Q: The target is Streptococcus arsenate reductase: MMYVFLGKNVAQNRELAQMLTQFQLEFELLTYDDIDETILNFCMAHTNDCFDLLTDRLQDYRSRSDISYSELCQLILSDVEKHIKFPLVIKDDVVYAGLTNAEARSLLLPKKVRFMLSRQYLSKSYHVMMARKKVS

The starting antibody Fv, numbered sequentially along each chain, is: VH: EVQLVQSGAEVKKPGSSVKVSCKASGGTSKNNVTSWVRQAPGQGLEWMGAIFNSQGITNYAQKFQGRVTITADESTSTAYMELSSLRSEDTAVYYCARKGLTETYLAYWGQGTLVTVSS VL: NFMLTQPHSVSESPGKTVTISCTRSSGSITSKYVQWYQQRPGSAPTTVIYEDSKRASGVPDRFSGSIDSSSNSASLTISGLKTEDEADYYCQSNGINNLILVFGGGTKLTVL

In silico complex, binder last:
């Protein structure tokens, strides 16, 4: 099961949803408005460096010693759309933040689908190679 | 409280198109999904497609792929369903439906729009 | 890519209990929530049960929903049957994503 939290980039969001639908993946579409403290805590707990989830707006807080975890979470939640990298994807308890569409194709599609795409390319190259052998 | 008001009944000729509107009034959620469901006379409910209103992300039933276009205009709180290349089998009542802000189900249904396709 | 199968019709006397089944053709019935809608003649559908077993606002507690994973089915049960319960009933679940709806074929409930 995959949960996809969408940001404000409508063009990117449409391409991502189209890709997930085209490959018949199981997912649920949500937005930044659906991120509450429970979801944020889950994401923070499942990320090695929680600042990987956060936009440049909050990166200076990495070196702060005068802010608690609770205070940081409240700051993030004060404007989730601007503070978290989108799209934010939870797949099999792995959290991906700010994926490009190219990264989403590489990381979210099953290995079987990626192999099929490579096989299509290889099959094309193989036919060209065989045609050249016959001509020469 | 949300109310969905649909456009009035239409009579269409085969081969033409119809565009049904669904205006939401009252409380609103900007991240809502609008579904379109039709019901031919004496038949069951048939899902046609849906739109994630604020994102313009659509998904259509395979049966209607290529003939249906679902859009939303957030400035007027109105969703639209357009069905092209109409046939007599498309004679049905067309419903829009939305879930509420806190509901996980289709809490609000439009009154339905009868579309009659006859020669 | 699944179907939800309901009996075409059921009937029962006032005061009795009726159960309407909804069987999923492939994949587990437990993988997605099931909703139940009531549709009276000439009216739009209304929700009676959501998330398998929760009653929508204003729905009497004589309406209940349940899941049976061994038969891969959902059920709507109406106890203390009243003539006003005469309607068509539809089960509904989600497809592979939350934009896709799958409806059962519907069941006409007649109260004799």
């Amino acid at each position: 099961m995959m949960y996809v939290f969408l940001g404000k980039n409508v063009a990117q969001n449409r391409e991502l949803a189209q890709m997930l639908t085209q490959f018949q993946l199981e997912f649920e579409l949500l937005t930044y408005d659906d991120i509450d403290e429970t979801i944020l805590n889950f994401c923070m707990a499942h990320t090695n460096d929680c600042f990987d989830l956060l936009t440049d707006r909050l990166q200076d807080y990495r070196s702060r010693s005068d802010i608690s975890y609770s205070e940081l979470c409240q700051l993030i939640l004060s404007d989730v759309e601007k503070h978290i990298k989108f799209p934010l994807v939870i797949k099999d308890d792995v959290v991906y933040a700010g994926l490009t569409n190219a990264e989403a194709r590489s990381l979210l599609l099953p290995k079987k689908v990626r192999f099929m795409l490579s096989r299509q390319y290889l099959s094309k190259s193989y036919h060209v190679m065989m045609a050249r052998k016959k001509v020469s | 409280e949300v109310q969905l008001v649909q456009s009035g009944a239409e009579v269409k000729k085969p081969g033409s198109s119809v565009k049904v509107s669904c205006k939401a009034s009252g409380g609103t959620s900007k991240n809502n999904v609008t579904s379109w469901v039709r019901q031919a006379p004496g038949q069951g409910l048939e899902w046609m497609g849906a739109i994630f209103n604020s994102q313009g992300i659509t998904n259509y039933a395979q049966k209607f792929q290529g003939r249906v276009t679902i859009t939303a205009d957030e400035s007027t709180s109105t969703a639209y369903m357009e069905l092209s290349s109409l046939r007599s089998e498309d004679t049905a009542v067309y419903y829009c439906a939305r879930k509420g802000l806190t509901e996980t189900y289709l809490a609000y249904w439009g009154q339905g729009t009868l579309v009659t396709v006859s020669s | 890519n699944f179907m939800l199968t309901q009996p075409h019709s059921v009937s029962e006397s006032p005061g009795k209990t009726v159960t309407i089944s909804c069987t999923r053709s492939s994949g587990s019935i437990t993988s997605k929530y099931v909703q139940w809608y009531q549709q009276r003649p000439g009216s739009a559908p209304t929700t009676v049960i959501y998330e398998d077993s929760k009653r929508a606002s204003g729905v009497p507690d004589r309406f209940s929903g349940s899941i049976d994973s061994s038969s891969n089915s959902a059920s709507l049960t109406i106890s203390g049957l009243k003539t006003e319960d005469e309607a068509d009933y539809y089960c509904q679940s989600n497809g592979i994503n939350n934009l896709i709806l799958v409806f059962g074929g519907g069941t006409k409930l007649t109260v004799l």

A: All structures here, and all judgments that binding rises, falls or holds, are computed rather than measured.

Q: Round one is VL Lys32Asn + Asn97Val. VL Lys32 forms a salt bridge with target Glu26, and VL Asn97 rests against target Phe27. Does the variant hold on more tightly?

A: Seemingly not; its predicted grip loosens greatly. No reliable pose emerges. Losing the charge pair may contribute, but neither substitution is tested alone.

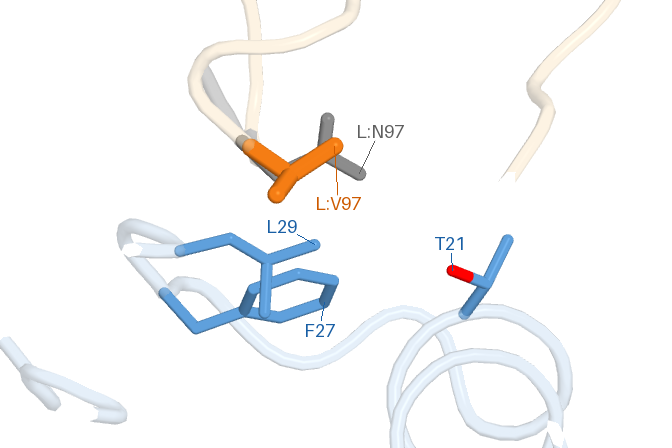
VL Asn97Val, overlaid on the parent's pose, with the old side chain gray, the new one orange, and target Thr21, Phe27 and Leu29 blue. Dashes in these pictures mark polar contacts in a single prediction; the description keeps to bonds found in a majority of the models.

Q: Round two is VH Gly56Tyr + VL Asn98Tyr. The glycine grazes target Arg14; the asparagine contacts target Glu28 and hydrogen-bonds to the Leu29 backbone. What is your verdict?

A: Unfavourable; predicted binding goes down sharply. There is no dependable pose, and two bulky rings may simply not fit.

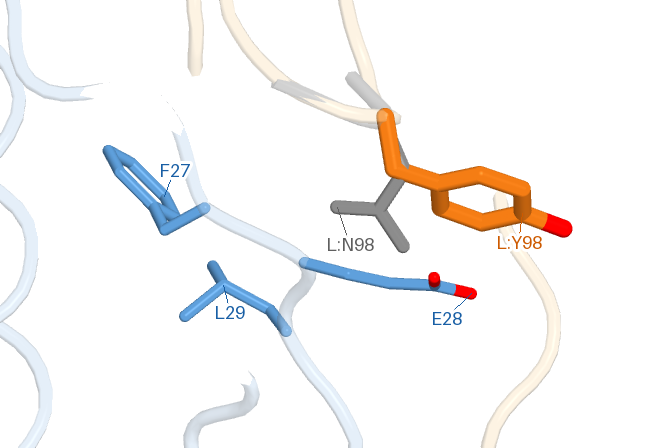
VL Asn98Tyr, overlaid on the parent's pose, beside target Phe27, Glu28 and Leu29.

Q: Round three is VH Asn31Thr + Ile57Val + VL Leu99Ser. The asparagine hydrogen-bonds to target Thr31, the isoleucine nestles among target Asn13, Arg14, Ala17 and Leu29, and the leucine also meets Leu29. If I order this variant, should it bind better or worse?

A: Worse; modelled binding drops steeply. VH Thr31 and VL Ser99 make no lasting contact, while VH Val57 touches target Leu6, Asn13 and Ala17. Stripping hydrophobic cover from target Leu29 is a plausible cost.

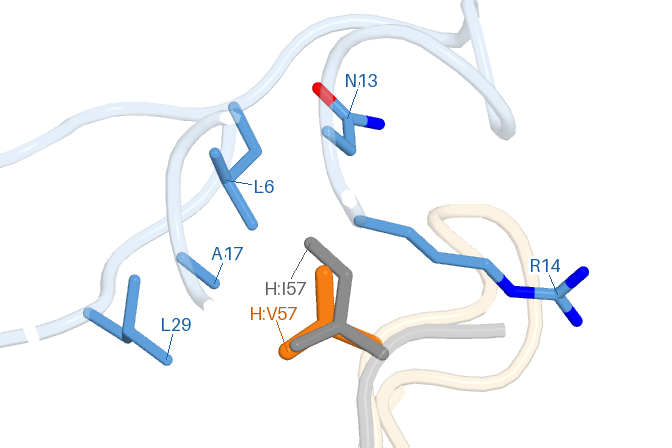
VH Ile57Val, with the parent overlaid on the new pose, among target Leu6, Asn13, Arg14, Ala17 and Leu29.

Q: Round four is VH Ser54Arg + Gly56Asn + VL Ile96Trp. The serine and glycine skim target Val10 and Arg14, respectively. The isoleucine lies along target Gln24, Leu25 and Glu26, pairing backbones with Phe27. Is affinity enhanced?

A: No, predicted affinity is diminished. VH Arg54 gains bonds to target Tyr32 and Asp33, but the pose moves, VL Trp96 keeps only target Gln24 and Phe27, and VH Gln55 loses target Leu6 and Arg14. The losses apparently outweigh the gains.

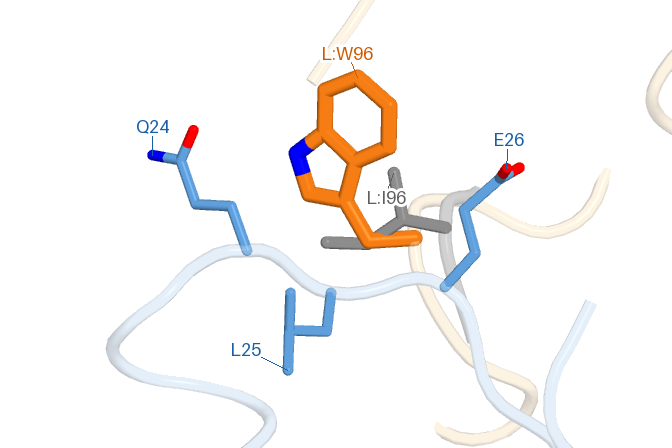
VL Ile96Trp beside target Gln24, Leu25 and Glu26.

Q: Round five is VH Lys30Arg + Glu103Leu + VL Tyr33Glu. The lysine brushes target Asp33; the others have no stable contact. If built, would it beat the parent?

A: Most likely, yes, and it becomes the parent. VH Leu103 settles against target Leu30, Asp34 and Arg132, and VL Glu33 forms a salt bridge with that arginine. Either could help, as could removing a negative charge near target Asp34.

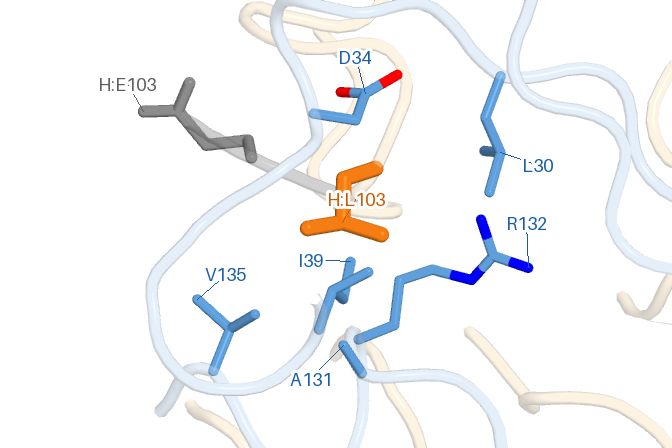
VH Glu103Leu, with the parent overlaid on the new pose, near target Leu30, Asp34 and Arg132.

Q: Round six is VH Arg30Trp + Leu103Ile. The arginine only grazes target Tyr32, and the leucine has the contacts just described. Should I expect binding to stay intact or change?

A: Expect a change for the better; both substitutions carry forward. VH Trp30 finds no steady partner. VH Ile103 keeps target Leu30 and Asp34, with a backbone hydrogen bond to Asp34 instead of Arg132. Its shape may fit better, though its effect is not isolated.

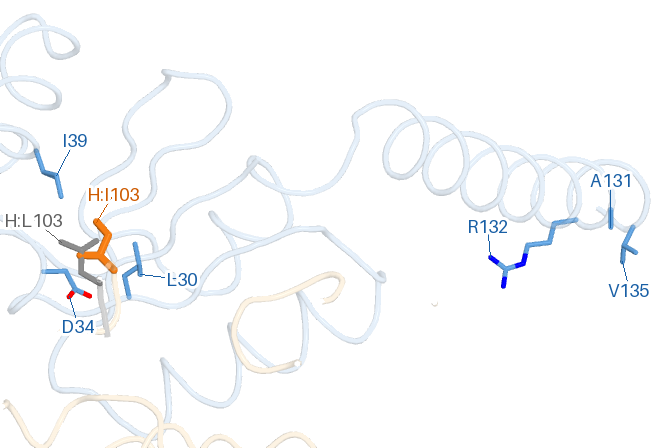
VH Leu103Ile near target Leu30, Asp34 and Arg132.

Q: Round seven is VH Trp30Arg + Gly100Glu + VL Ile96Asn. Only the isoleucine steadily engages the target, from Gln24 through Phe27. Does this variant hold on more tightly?

A: Seemingly yes, by prediction, making it the parent. In a shifted pose, VH Arg30 forms a salt bridge with target Asp33, and VH Leu101 meets target Leu29 and Leu30. VL Asn96 retains just the backbone pairing. VH Glu100 has no stable contact, but might help by reshaping its loop, CDR-H3.

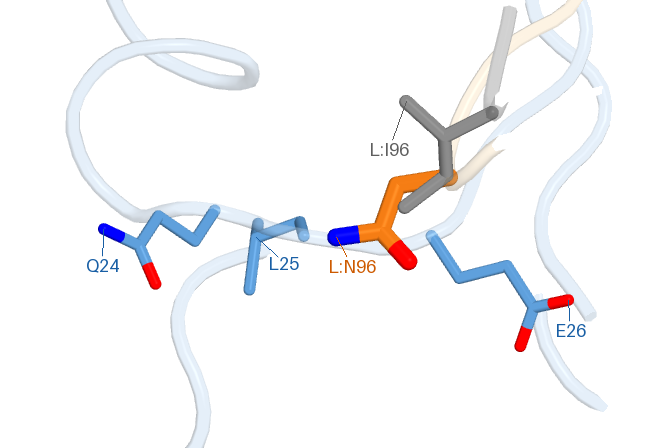
VL Ile96Asn beside target Gln24, Leu25 and Glu26.

Q: Round eight is VH Arg30Lys + Ile103Glu + VL Glu33Tyr. The arginine pairs with target Asp33; the other two no longer touch the target consistently. Your verdict?

A: Neutral; computed binding is about flat, and the parent stays. VH Lys30 preserves the salt bridge, VH Glu103 stays unengaged, and VL Tyr33 reaches target Lys134. All three restore starting residues, so the earlier changes there seem dispensable in this pose.

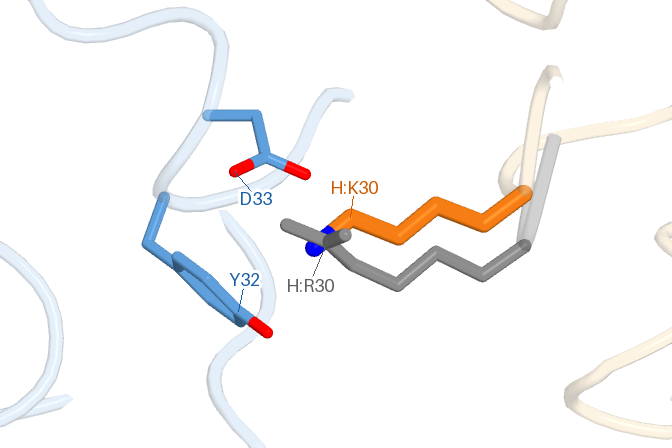
VH Arg30Lys near target Tyr32 and Asp33.

Q: Round nine is VH Gly56Glu + Ile57Glu + Asn59Thr, all in CDR-H2. The isoleucine sits between target Leu29 and the helix bearing Ala17; the glycine and asparagine skim target Arg14 and Thr21. Would I be ordering a better or worse binder?

A: Worse; predicted binding plunges, with no trustworthy pose. Burying a charge in the isoleucine's partly hydrophobic niche is one likely penalty.

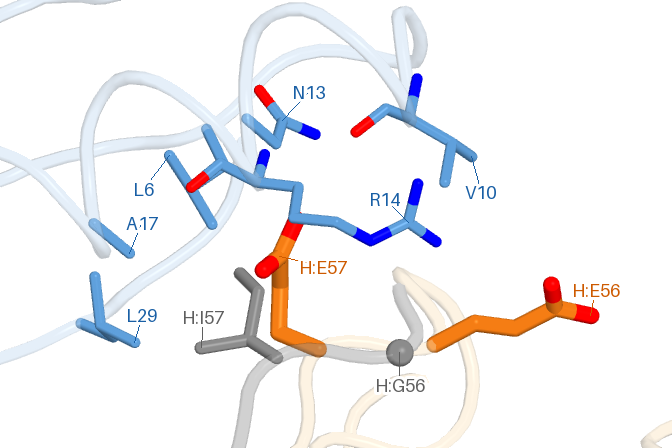
VH Gly56Glu + Ile57Glu near target Asn13, Arg14, Ala17 and Leu29.

Q: Round ten is VH Arg30Lys + VL Glu33Tyr + Asn96Ile. The arginine pairs with target Asp33, the glutamate lacks a steady partner, and the asparagine pairs backbones with target Phe27. Is affinity enhanced over the parent?

A: No, it is predicted to be comparable, so the parent remains. VH Lys30 bonds to target Tyr32 and Asp33. VL Ile96 keeps the backbone bond and adds packing against target Gln24 and Glu26, without evident net benefit.

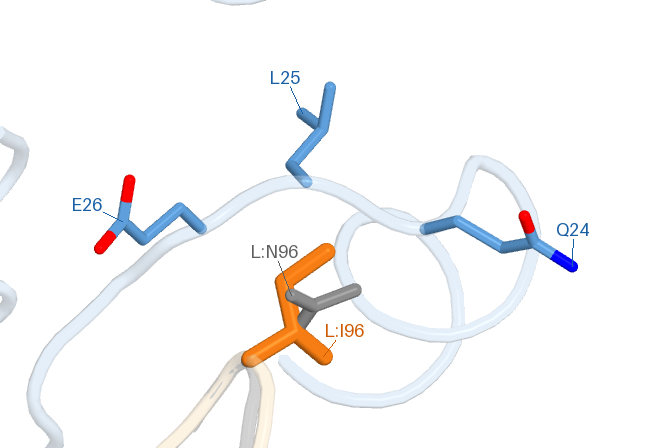
VL Asn96Ile beside target Gln24, Leu25 and Glu26.

Q: Round eleven is VH Asn31Arg + Thr102His + VL Asn98Phe. In order, the old residues hydrogen-bond to target Asp33, lean on target Leu30, and hold target Glu28 and Leu29. If built, would it beat the parent?

A: Probably not; it is expected to fall far short. No convincing pose appears. All three side chains grow, so crowding is possible, and phenylalanine cannot reproduce an amide's hydrogen bonding.

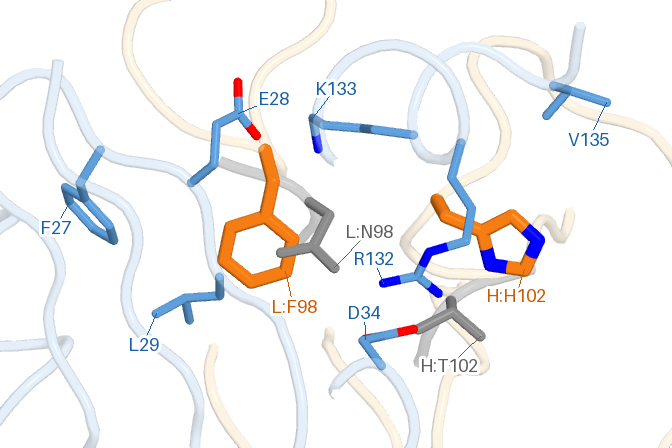
VL Asn98Phe + VH Thr102His near target Phe27, Glu28, Leu29, Asp34 and Arg132.

Q: Round twelve is VH Phe52Arg + VL Asn96Tyr + Asn98Ser. The phenylalanine covers target Leu6 and Thr31, while the asparagines bond to the target backbone at Phe27 and Leu29. Should binding stay intact or change?

A: It is predicted to change, much for the worse. The pose is uncertain, but replacing aromatic packing with a charge could hurt, as could shortening VL Asn98.

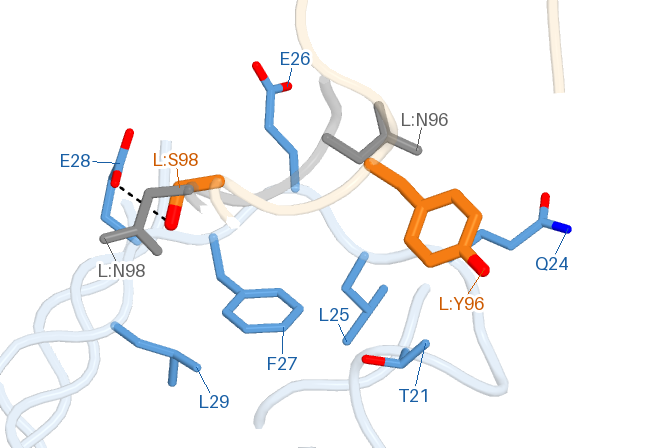
VL Asn96Tyr + Asn98Ser along target Gln24 through Leu29.

Q: Round thirteen is VH Leu101Asn + VL Asn96Pro. The leucine presses against target Leu29 and Leu30; the asparagine pairs backbones with target Phe27. Is the hold tighter?

A: Seemingly not; the modelled grip is far looser. VL Pro96 keeps the backbone bond, but VH Asn101 disengages, the pose moves, and VL Lys32 loses its salt bridge to target Glu26. Lost hydrophobic packing may be responsible, or proline's rigidity.

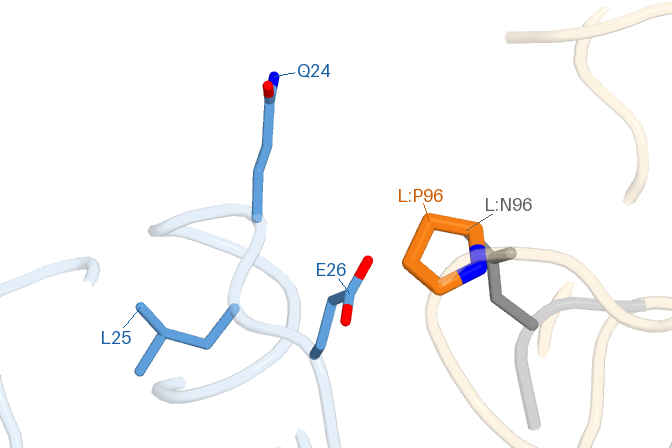
VL Asn96Pro beside target Gln24, Leu25 and Glu26.

Q: Round fourteen is VH Arg30His + Ile57Tyr + Leu101Gln. The arginine pairs with target Asp33, while the isoleucine and leucine both cover target Leu29 and its surroundings. What verdict would you give?

A: Unfavourable; computed binding falls heavily. In an altered pose, VH Tyr57 hydrogen-bonds to target Ala17 and Thr21, and VH Gln101 to target Asp34. These bonds apparently cannot replace the leucine's packing and the lost salt bridges to target Asp33 and Glu26.

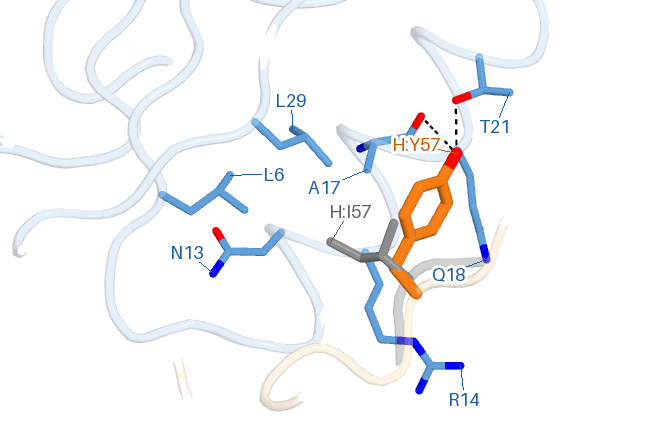
VH Ile57Tyr near target Ala17, Gln18, Thr21 and Leu29.

Q: Round fifteen is VH Gly56Met + VL Asn98Leu. The glycine brushes target Arg14; the asparagine contacts target Glu28 and bonds to the Leu29 backbone. Before I order it, is it better or worse than the parent?

A: Worse; predicted binding drops a long way. VH Met56 lies against target Arg14 and VL Leu98 engages target Glu28, but both VL Leu98 and Leu99 lack contact with target Leu29. Leucine is close to asparagine in size, suggesting that the amide matters, although the methionine may share the blame.

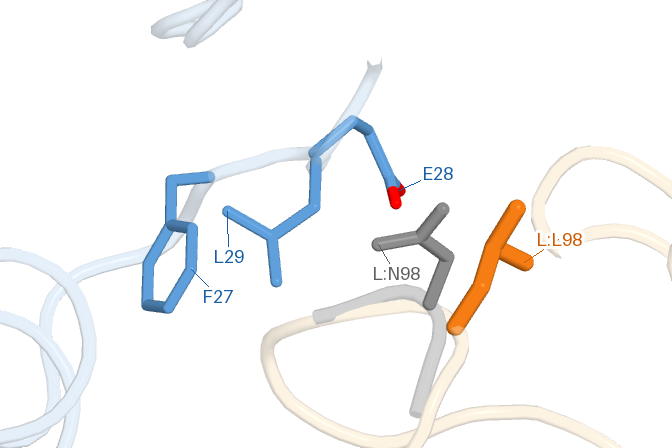
VL Asn98Leu beside target Phe27, Glu28 and Leu29.

Q: Which design comes out best overall?

A: The one from round seven, predicted to bind far better than the start. It carries VH Lys30Arg + Gly100Glu + Glu103Ile + VL Tyr33Glu + Ile96Asn: VH: EVQLVQSGAEVKKPGSSVKVSCKASGGTSRNNVTSWVRQAPGQGLEWMGAIFNSQGITNYAQKFQGRVTITADESTSTAYMELSSLRSEDTAVYYCARKELTITYLAYWGQGTLVTVSS VL: NFMLTQPHSVSESPGKTVTISCTRSSGSITSKEVQWYQQRPGSAPTTVIYEDSKRASGVPDRFSGSIDSSSNSASLTISGLKTEDEADYYCQSNGNNNLILVFGGGTKLTVL

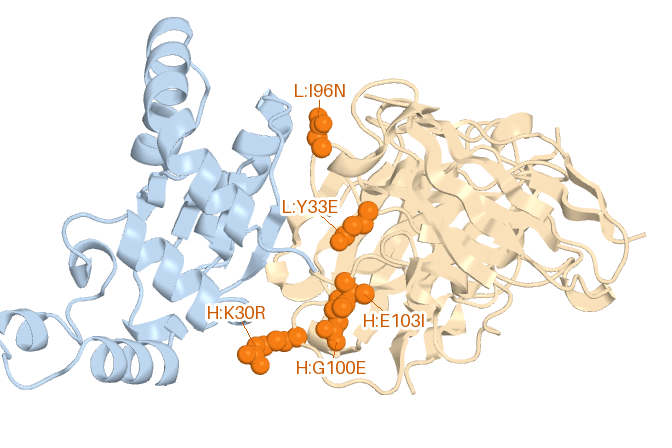
The final complex, with the target pale blue, the binder pale orange, and side chains that differ from the start as orange spheres.

Q: What does this target want from a binder?

A: The predictions favour hydrophobic cover around target Leu6, Leu29 and Leu30, supplied by VH Phe52, Ile57 and Leu101 and VL Leu99. They also favour hydrogen bonds to the target backbone, from VL Asn98 to Leu29 and from the backbone of VL position 96 to Phe27; asparagine or isoleucine serves at 96. Positive charges suit the flanking acids: arginine or lysine at VH position 30 for target Asp33, and VL Lys32 for target Glu26.

VH Glu100 looks worth keeping, as the only substitution shared by the best design and its two near-equals, though it is never tested alone. VH position 103 and VL position 33 appear tolerant in this pose.

Avoid polar replacements in the hydrophobic cluster, and be wary of replacing VL Asn98 or VH Gly56. Every variant that does so is predicted to bind worse, though each also carries other substitutions.